Student: What is the target, and where is its site?

Tutor: It is an anti-sigma factor antagonist from Streptomyces, or possibly one domain of it. The site spans several helices and a short loop. All structures and binding effects here are computed, and only experiments could confirm them.

Student: The target sequence is: MREPSSGASEEGAPVLEPVGDGVVLVRVRGNLDDWAGSAELVEALTDVAEGGGRRTVVDLSGVDFADSAGLHALLHGQRKHDKAGVSLVVAGPLSAKVRRLFEVTGTLDAFRFADDVDAAITE

The starting antibody Fv is: VH: EVQLVESGGGLVQPGGSLKLSCAASGFTFSDYFMNWVRQAPGKGLEWVARIDNKLYDYDTYYADSVKDRFTISRDDSKNTAYLQMNNLKTEDTAVYYCARLDVRESFRIDYWGQGTLVTVSS VL: QTVVTQEPSLTVSPGGTVTLTCGSSTGAVTTGGDPNWVQQKPGQAPRGLIGSTNKRVSGTPARFSGSLLGGKAALTLSGVQPEDEAEYYCLLWLITRFVFGGGTKLTVL

This is the structural model for those sequences.
Amino acid sequence: MREPSSGASEEGAPVLEPVGDGVVLVRVRGNLDDWAGSAELVEALTDVAEGGGRRTVVDLSGVDFADSAGLHALLHGQRKHDKAGVSLVVAGPLSAKVRRLFEVTGTLDAFRFADDVDAAITE
Amino acid sequence: EVQLVESGGGLVQPGGSLKLSCAASGFTFSDYFMNWVRQAPGKGLEWVARIDNKLYDYDTYYADSVKDRFTISRDDSKNTAYLQMNNLKTEDTAVYYCARLDVRESFRIDYWGQGTLVTVSS
Amino acid sequence: QTVVTQEPSLTVSPGGTVTLTCGSSTGAVTTGGDPNWVQQKPGQAPRGLIGSTNKRVSGTPARFSGSLLGGKAALTLSGVQPEDEAEYYCLLWLITRFVFGGGTKLTVL
Repeated sequence: MREPSSGASEEGAPVLEPVGDGVVLVRVRGNLDDWAGSAELVEALTDVAEGGGRRTVVDLSGVDFADSAGLHALLHGQRKHDKAGVSLVVAGPLSAKVRRLFEVTGTLDAFRFADDVDAAITE
Repeated sequence: EVQLVESGGGLVQPGGSLKLSCAASGFTFSDYFMNWVRQAPGKGLEWVARIDNKLYDYDTYYADSVKDRFTISRDDSKNTAYLQMNNLKTEDTAVYYCARLDVRESFRIDYWGQGTLVTVSS
Repeated sequence: QTVVTQEPSLTVSPGGTVTLTCGSSTGAVTTGGDPNWVQQKPGQAPRGLIGSTNKRVSGTPARFSGSLLGGKAALTLSGVQPEDEAEYYCLLWLITRFVFGGGTKLTVL
């Protein structure tokens, strides 16, 4: 049995919430700027994609800061969802720093966005 | 102690093929991403290819200069990464290094092998 | 196609301070580019010094520090030693590939 990861791993781990009609909400808490924390997001998105629902909503509204680790996790998750035939929608509102990351890396077109979680669920 | 040992270099004619190996020891190989980087005589470093770990489905990435000719792979049960090089050209002549990419906490290329020389010449 | 640019050469006296920079042709370098710095002495294999902008690899001397400066990645050597004479490469992550800079030859005299 390994010791728990260093810091509030339970606070940093994504929260998965089935919300009906084959939709799963993945709430990301804290920042996506470290590779250990982003691995938890990769695991969560893989699990939901393999679960075979209709749609995954990735809620980034609680994320103030992200970098390469978070972006790599999201891109990988999107690819898993494409292969599984499950739609993935990134829900805002996005902070300016998070939006900027998608813009400067040229990855805005890799994802479908919604203004907020309610819009993402109903789209 | 972390060690990376490349092998498989040598002299080959243009159009030929060669397979490089990178034997790893002293760390949990399956947790890391692995890279090949080359250095032509008297020139700088050029990134060639990367392979991710199992969590990221062993995804592979290539420099444009080698795409469709080179294939990176790994066998976690043997702690070894590979670079299959096909349709070799004289401009592929270089020392080929494997390098470990730490992605457990930070994104760092931390350990390098000593390299293996590939010479592509008529 | 992205070009990563470094000073071709720099000179510093022993005990001095020097800053090497690493720029991208496509825009400012951010933490999203995961700048890495690699040292290579003549006839030797490269050695990783810093990744993730400012995170030292185990064994990297404290006189090496990494940062972002004026839209570029920067490697600062404070209290330079004669053994720091080497070539220094920066490396940027560009999503589906890495791109090395051309390297900076640091002379310590």

Numbering runs sequentially along each chain. What happens in the first trial, with heavy phenylalanine 107 to tryptophan and light tryptophan 93 to serine?

Tutor: The pair is a predicted gain and becomes the incumbent, the design to build on and beat. Heavy 107 moves from target Trp35 to Ser68, Ala69 and His72. Light 93 trades packing against target Ser68 and His72 for a hydrogen bond to Ser68. Removing one bulky ring may make room for the other.

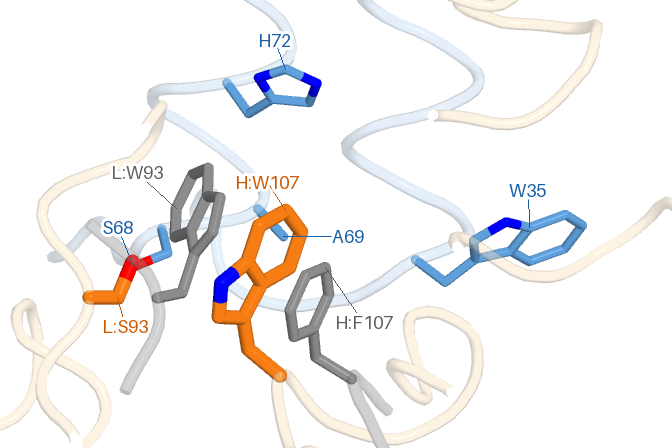
Heavy phenylalanine 107 to tryptophan and light tryptophan 93 to serine, old side chains gray and new orange, with target Trp35, Ser68, Ala69 and His72 blue. Each close-up shows one of several predicted models, with close polar atoms joined by dashes; some don't hold up in repeat predictions, and the text doesn't count them.

Student: What about heavy tyrosine 56 to phenylalanine with light leucine 94 to tyrosine?

Tutor: Computed binding goes down, so the incumbent stays. Without its hydroxyl, heavy 56 exchanges target Ala73 for Trp35, while either residue at light 94 only grazes the target. Neither mutation can be blamed alone.

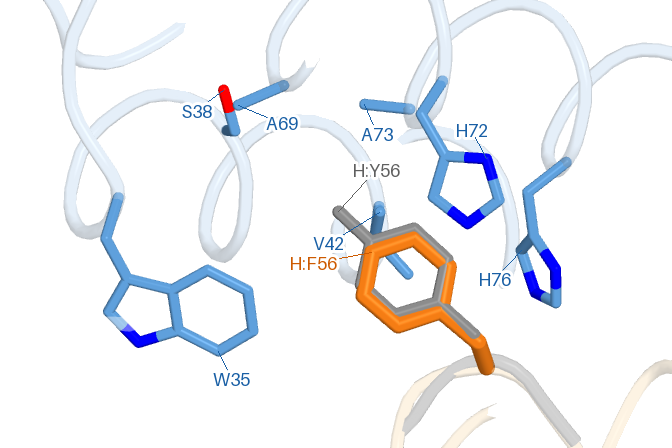
Heavy tyrosine 56 to phenylalanine, with target Trp35, Val42, His72, Ala73 and His76.

Student: And heavy tryptophan 107 to phenylalanine, light alanine 28 to glycine and light glycine 32 to tyrosine?

Tutor: This is a predicted loss and is dropped. Light Tyr32 gains a broad patch including target Phe65, Leu101 and Val104, but gives up the glycine's backbone hydrogen bond to Ser68. Light Asp34 and Ser93 also lose bonds to that serine, and heavy Phe107 and light Gly28 make no lasting contact.

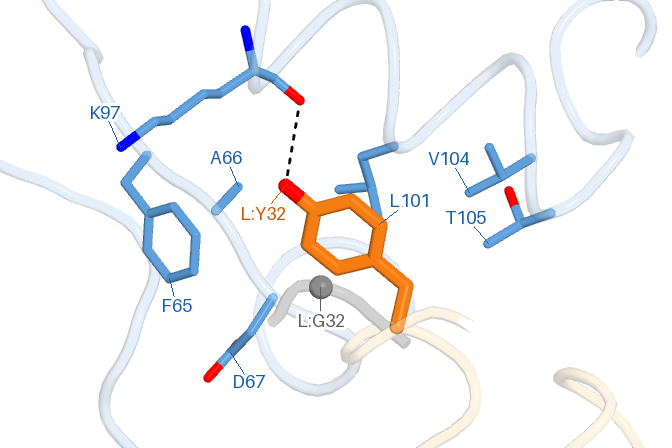
Light glycine 32 to tyrosine, with target Phe65, Asp67, Leu101 and Val104.

Student: What does heavy tryptophan 107 to serine do alone?

Tutor: It is predicted to be damaging, so tryptophan stays. Serine touches target Trp35 instead of Ser68, Ala69 and His72, suggesting that it is too small to fill the ring's place.

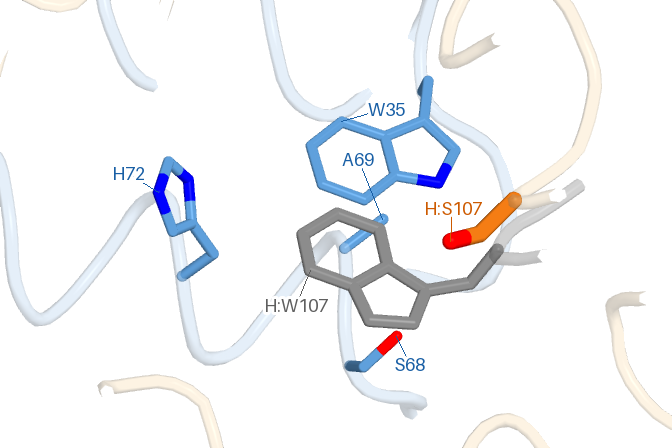
Heavy tryptophan 107 to serine, with target Trp35, Ser68, Ala69 and His72.

Student: And light isoleucine 95 to valine?

Tutor: This design is predicted to bind more tightly and becomes the incumbent. Valine, one carbon smaller, meets the same target residues: Ser68, Leu71, His72, Leu75 and Thr105. It may fit more comfortably, but the contacts do not explain the gain.

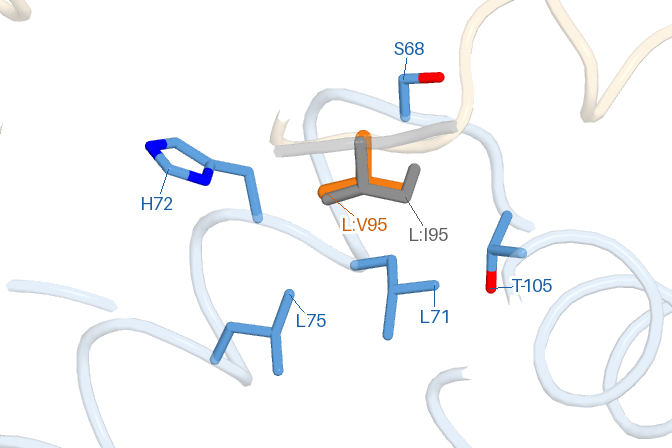
Light isoleucine 95 to valine, with target Leu71, His72, Leu75 and Thr105.

Student: How about heavy arginine 104 to lysine, light glycine 33 to leucine and light serine 93 to aspartate?

Tutor: Computed binding goes up, and all three enter the incumbent. Light Leu33 adds hydrophobic packing against target Val104, where glycine only brushed Leu101. Light Asp93 rests against target Ser68 with a backbone hydrogen bond, and light Gly32 gains bonds to that serine as light Asp34 loses its own. Heavy 104 still just skims target Trp35. The light mutations look more influential, though none is isolated.

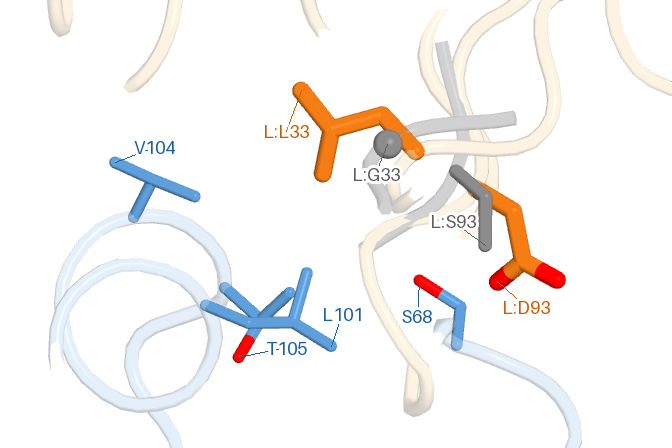
Light serine 93 to aspartate and glycine 33 to leucine, with target Ser68, Leu101 and Val104.

Student: What follows from light aspartate 93 to arginine?

Tutor: A large predicted loss, so aspartate stays. Arginine gains a hydrogen bond to target His72 but loses the backbone bond to Ser68, and packing elsewhere slips. Its length or reversed charge may unsettle the interface.

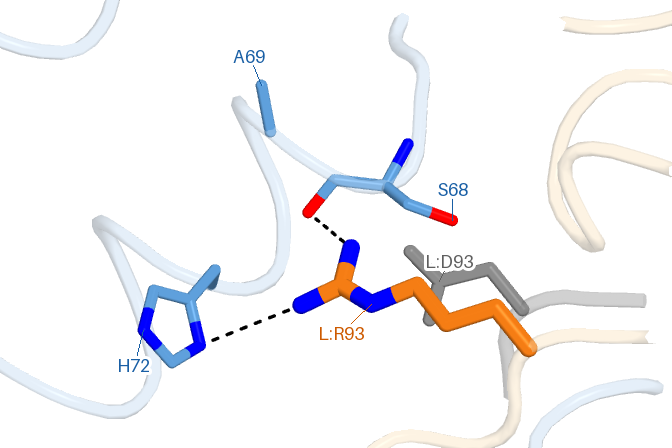
Light aspartate 93 to arginine, with target Ser68, Ala69 and His72.

Student: And heavy aspartate 59 to alanine, light threonine 26 to isoleucine and light arginine 97 to leucine?

Tutor: They are predicted to be tolerated, without displacing the incumbent. Heavy 59 loses its salt bridge to target Arg79, which therefore seems dispensable here. Light 26 keeps its backbone bond to target Arg100 and its packing against Val104, while light 97 loses only a glancing contact.

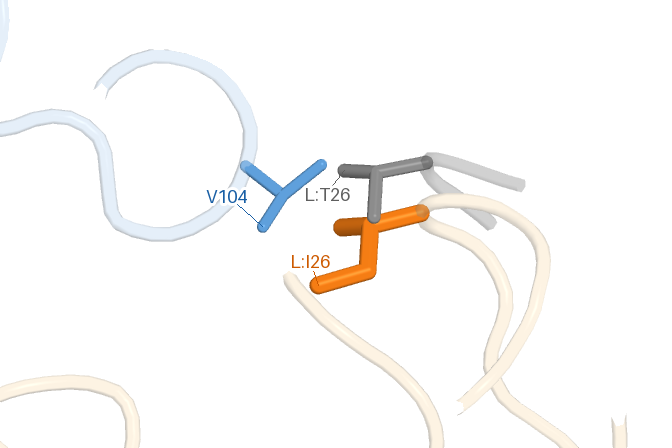
Light threonine 26 to isoleucine, with target Val104.

Student: What of heavy tryptophan 107 to phenylalanine, light leucine 33 to glutamine and light valine 95 to isoleucine?

Tutor: The predicted effect is strongly negative, and none is kept. Heavy 107 shifts from target Ala69 to Trp35, and heavy Phe33 and Asp52 let go of target His72. Light Gln33 still meets target Val104, though a polar amide probably suits it less. Light Ile95 adds target Leu75 but reverses an earlier favorable mutation.

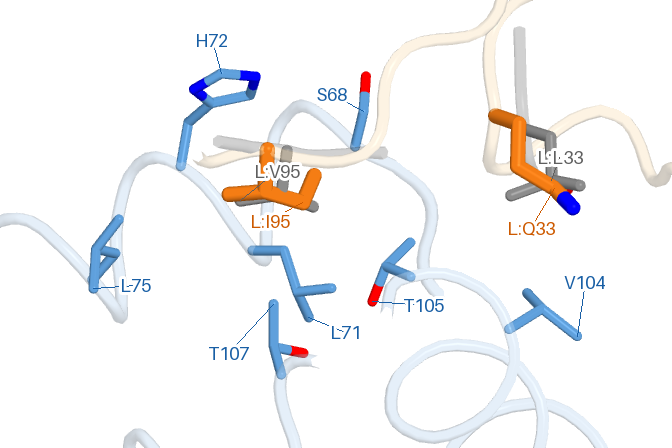
Light valine 95 to isoleucine and leucine 33 to glutamine, with target His72, Leu75 and Val104.

Student: And heavy arginine 50 to isoleucine, leucine 55 to tyrosine and valine 103 to glutamine?

Tutor: Computed binding is about level, so the incumbent stands. Heavy 50 loses its hydrogen bond to target His72, and heavy 55 its packing against target Ala39 and Val42. Heavy Gln103 settles closer against target Trp35, which, with new His72 contacts elsewhere, may compensate.

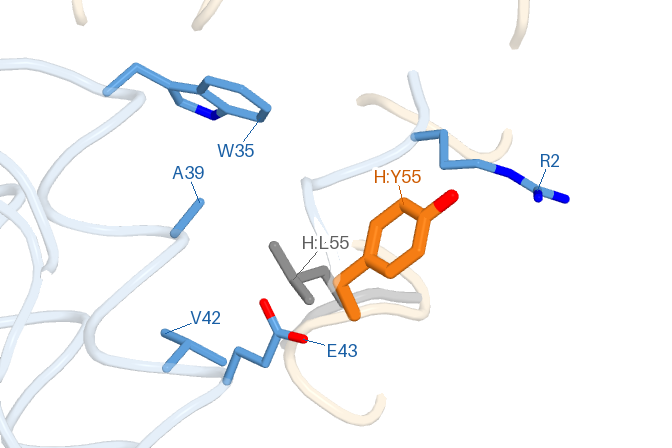
Heavy leucine 55 to tyrosine, with target Ala39, Val42 and Glu43.

Student: How do heavy valine 103 to isoleucine and light threonine 26 to phenylalanine fare?

Tutor: The predicted effect is neutral, and neither is adopted. Heavy 103 remains at the fringe. Light 26 again holds target Arg100 and Val104, plausibly because a backbone hydrogen bond asks little of the side chain.

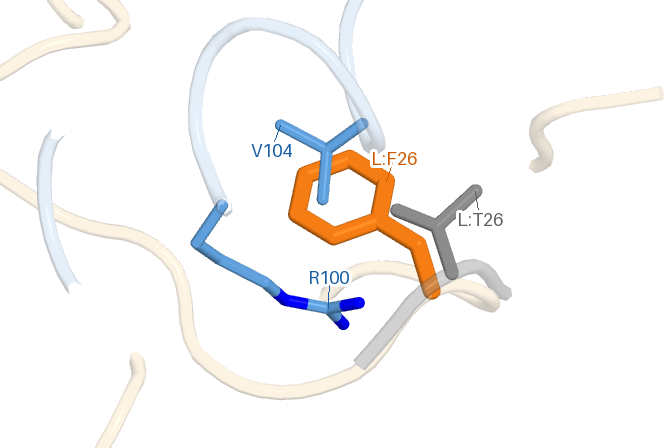
Light threonine 26 to phenylalanine, with target Arg100 and Val104.

Student: What about heavy tryptophan 107 to phenylalanine, light aspartate 34 to alanine and light valine 95 to isoleucine?

Tutor: The design is predicted to bind more weakly and is set aside. Light Ala34 removes a negative charge near target Asp67, which might ease repulsion, but also loses the packing there. Light Ile95 adds target Leu75, heavy 107 leaves target Ala69 for Trp35 and His72, and heavy Phe33 and Asp52 again lose that histidine.

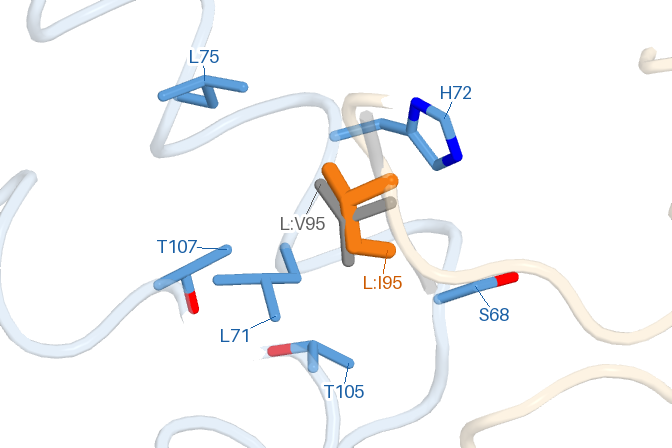
Light valine 95 to isoleucine, with target Leu71, His72, Leu75 and Thr107.

Student: And heavy tyrosine 56 to phenylalanine, heavy tryptophan 107 to arginine and light leucine 33 to lysine?

Tutor: Computed binding falls sharply, leaving the incumbent in place. Heavy 56 gains target Trp35 but loses Ala73 and a backbone bond to His76. Heavy Arg107 lies against target Ser68 and Ala69, and light Lys33 against target Val104. Burying charges on these uncharged surfaces may be costly.

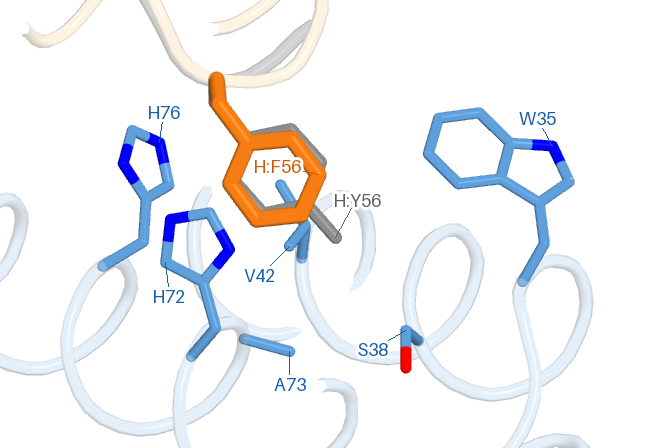
Heavy tyrosine 56 to phenylalanine, with target Trp35, Ala73 and His76.

Student: What comes of heavy asparagine 53 to valine, heavy aspartate 57 to tryptophan and light valine 95 to leucine?

Tutor: They are predicted to be very damaging and are discarded. The complex cannot be modelled reliably, so the new contacts are unknown. In the incumbent, heavy Asn53 has no stable contact, heavy Asp57 forms a salt bridge with target Lys80, and light Val95 nestles against target Leu71 and His72. Losing the bridge or crowding that patch could contribute.

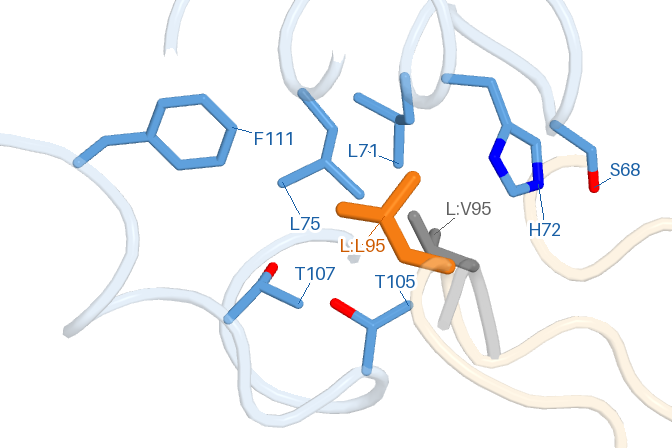
Light valine 95 to leucine, with target Leu71, His72 and Leu75.

Student: And heavy phenylalanine 33 to leucine, lysine 104 to tyrosine and tryptophan 107 to phenylalanine?

Tutor: Computed binding is essentially unchanged, and the incumbent remains. Heavy 33 loosens from target His72 and heavy 107 loses target Ala69, while heavy Tyr104 now packs against target Trp35, perhaps offsetting both.

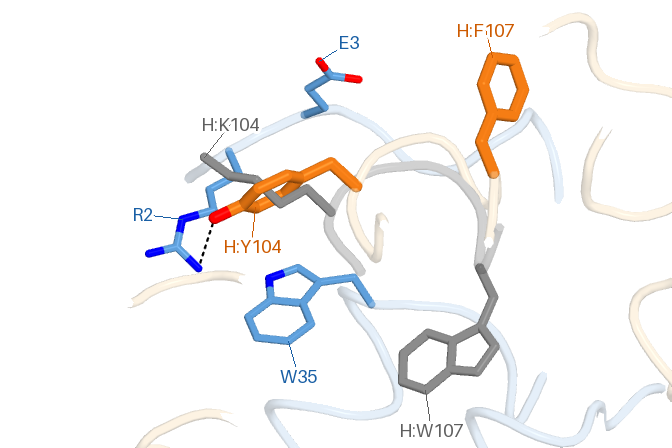
Heavy tryptophan 107 to phenylalanine and lysine 104 to tyrosine, the old binder overlaid on the new pose, with target Arg2, Glu3 and Trp35.

Student: Which design is best overall?

Tutor: The incumbent from the sixth trial, predicted to bind far more tightly than the start, with a confidently modelled interface. It carries heavy Lys104 and Trp107 and light Leu33, Asp93 and Val95.

Its sequence is: VH: EVQLVESGGGLVQPGGSLKLSCAASGFTFSDYFMNWVRQAPGKGLEWVARIDNKLYDYDTYYADSVKDRFTISRDDSKNTAYLQMNNLKTEDTAVYYCARLDVKESWRIDYWGQGTLVTVSS VL: QTVVTQEPSLTVSPGGTVTLTCGSSTGAVTTGLDPNWVQQKPGQAPRGLIGSTNKRVSGTPARFSGSLLGGKAALTLSGVQPEDEAEYYCLLDLVTRFVFGGGTKLTVL

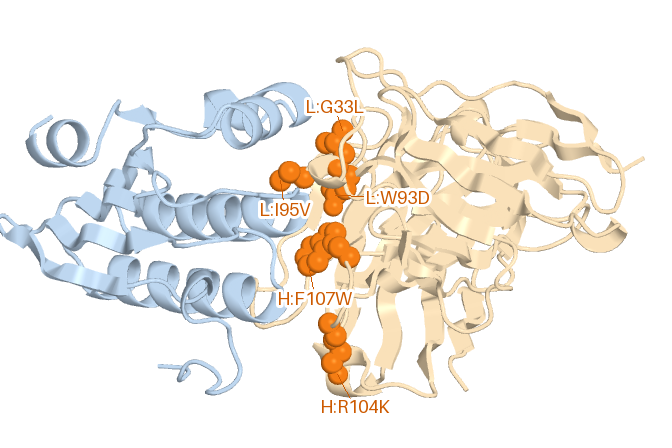
The final complex, target pale blue and binder pale orange, with side chains that differ from the start as orange spheres.

Student: So what does this target want from a binder?

Tutor: The predictions favor an interface centred on target Ser68 and His72. Light Gly32 and Asp93 hydrogen-bond to the serine. Heavy Arg50 and Asp52 bond to the histidine, surrounded by the aromatic heavy Phe33, Tyr56 and Tyr61, while heavy Asp57 pairs with target Lys80.

They prefer valine to isoleucine at light 95 and tryptophan to serine at heavy 107, although phenylalanine is tolerated there in one combination. Hydrophobic leucine at light 33 and tyrosine at heavy 56 look useful, but only from combined mutations. Light 26 and heavy 59 and 103 appear permissive. The predictions argue against arginine at light 93 and, less certainly, against a bulky ring at light 32 or heavy 57 and positive charges facing target Ala69 and Val104.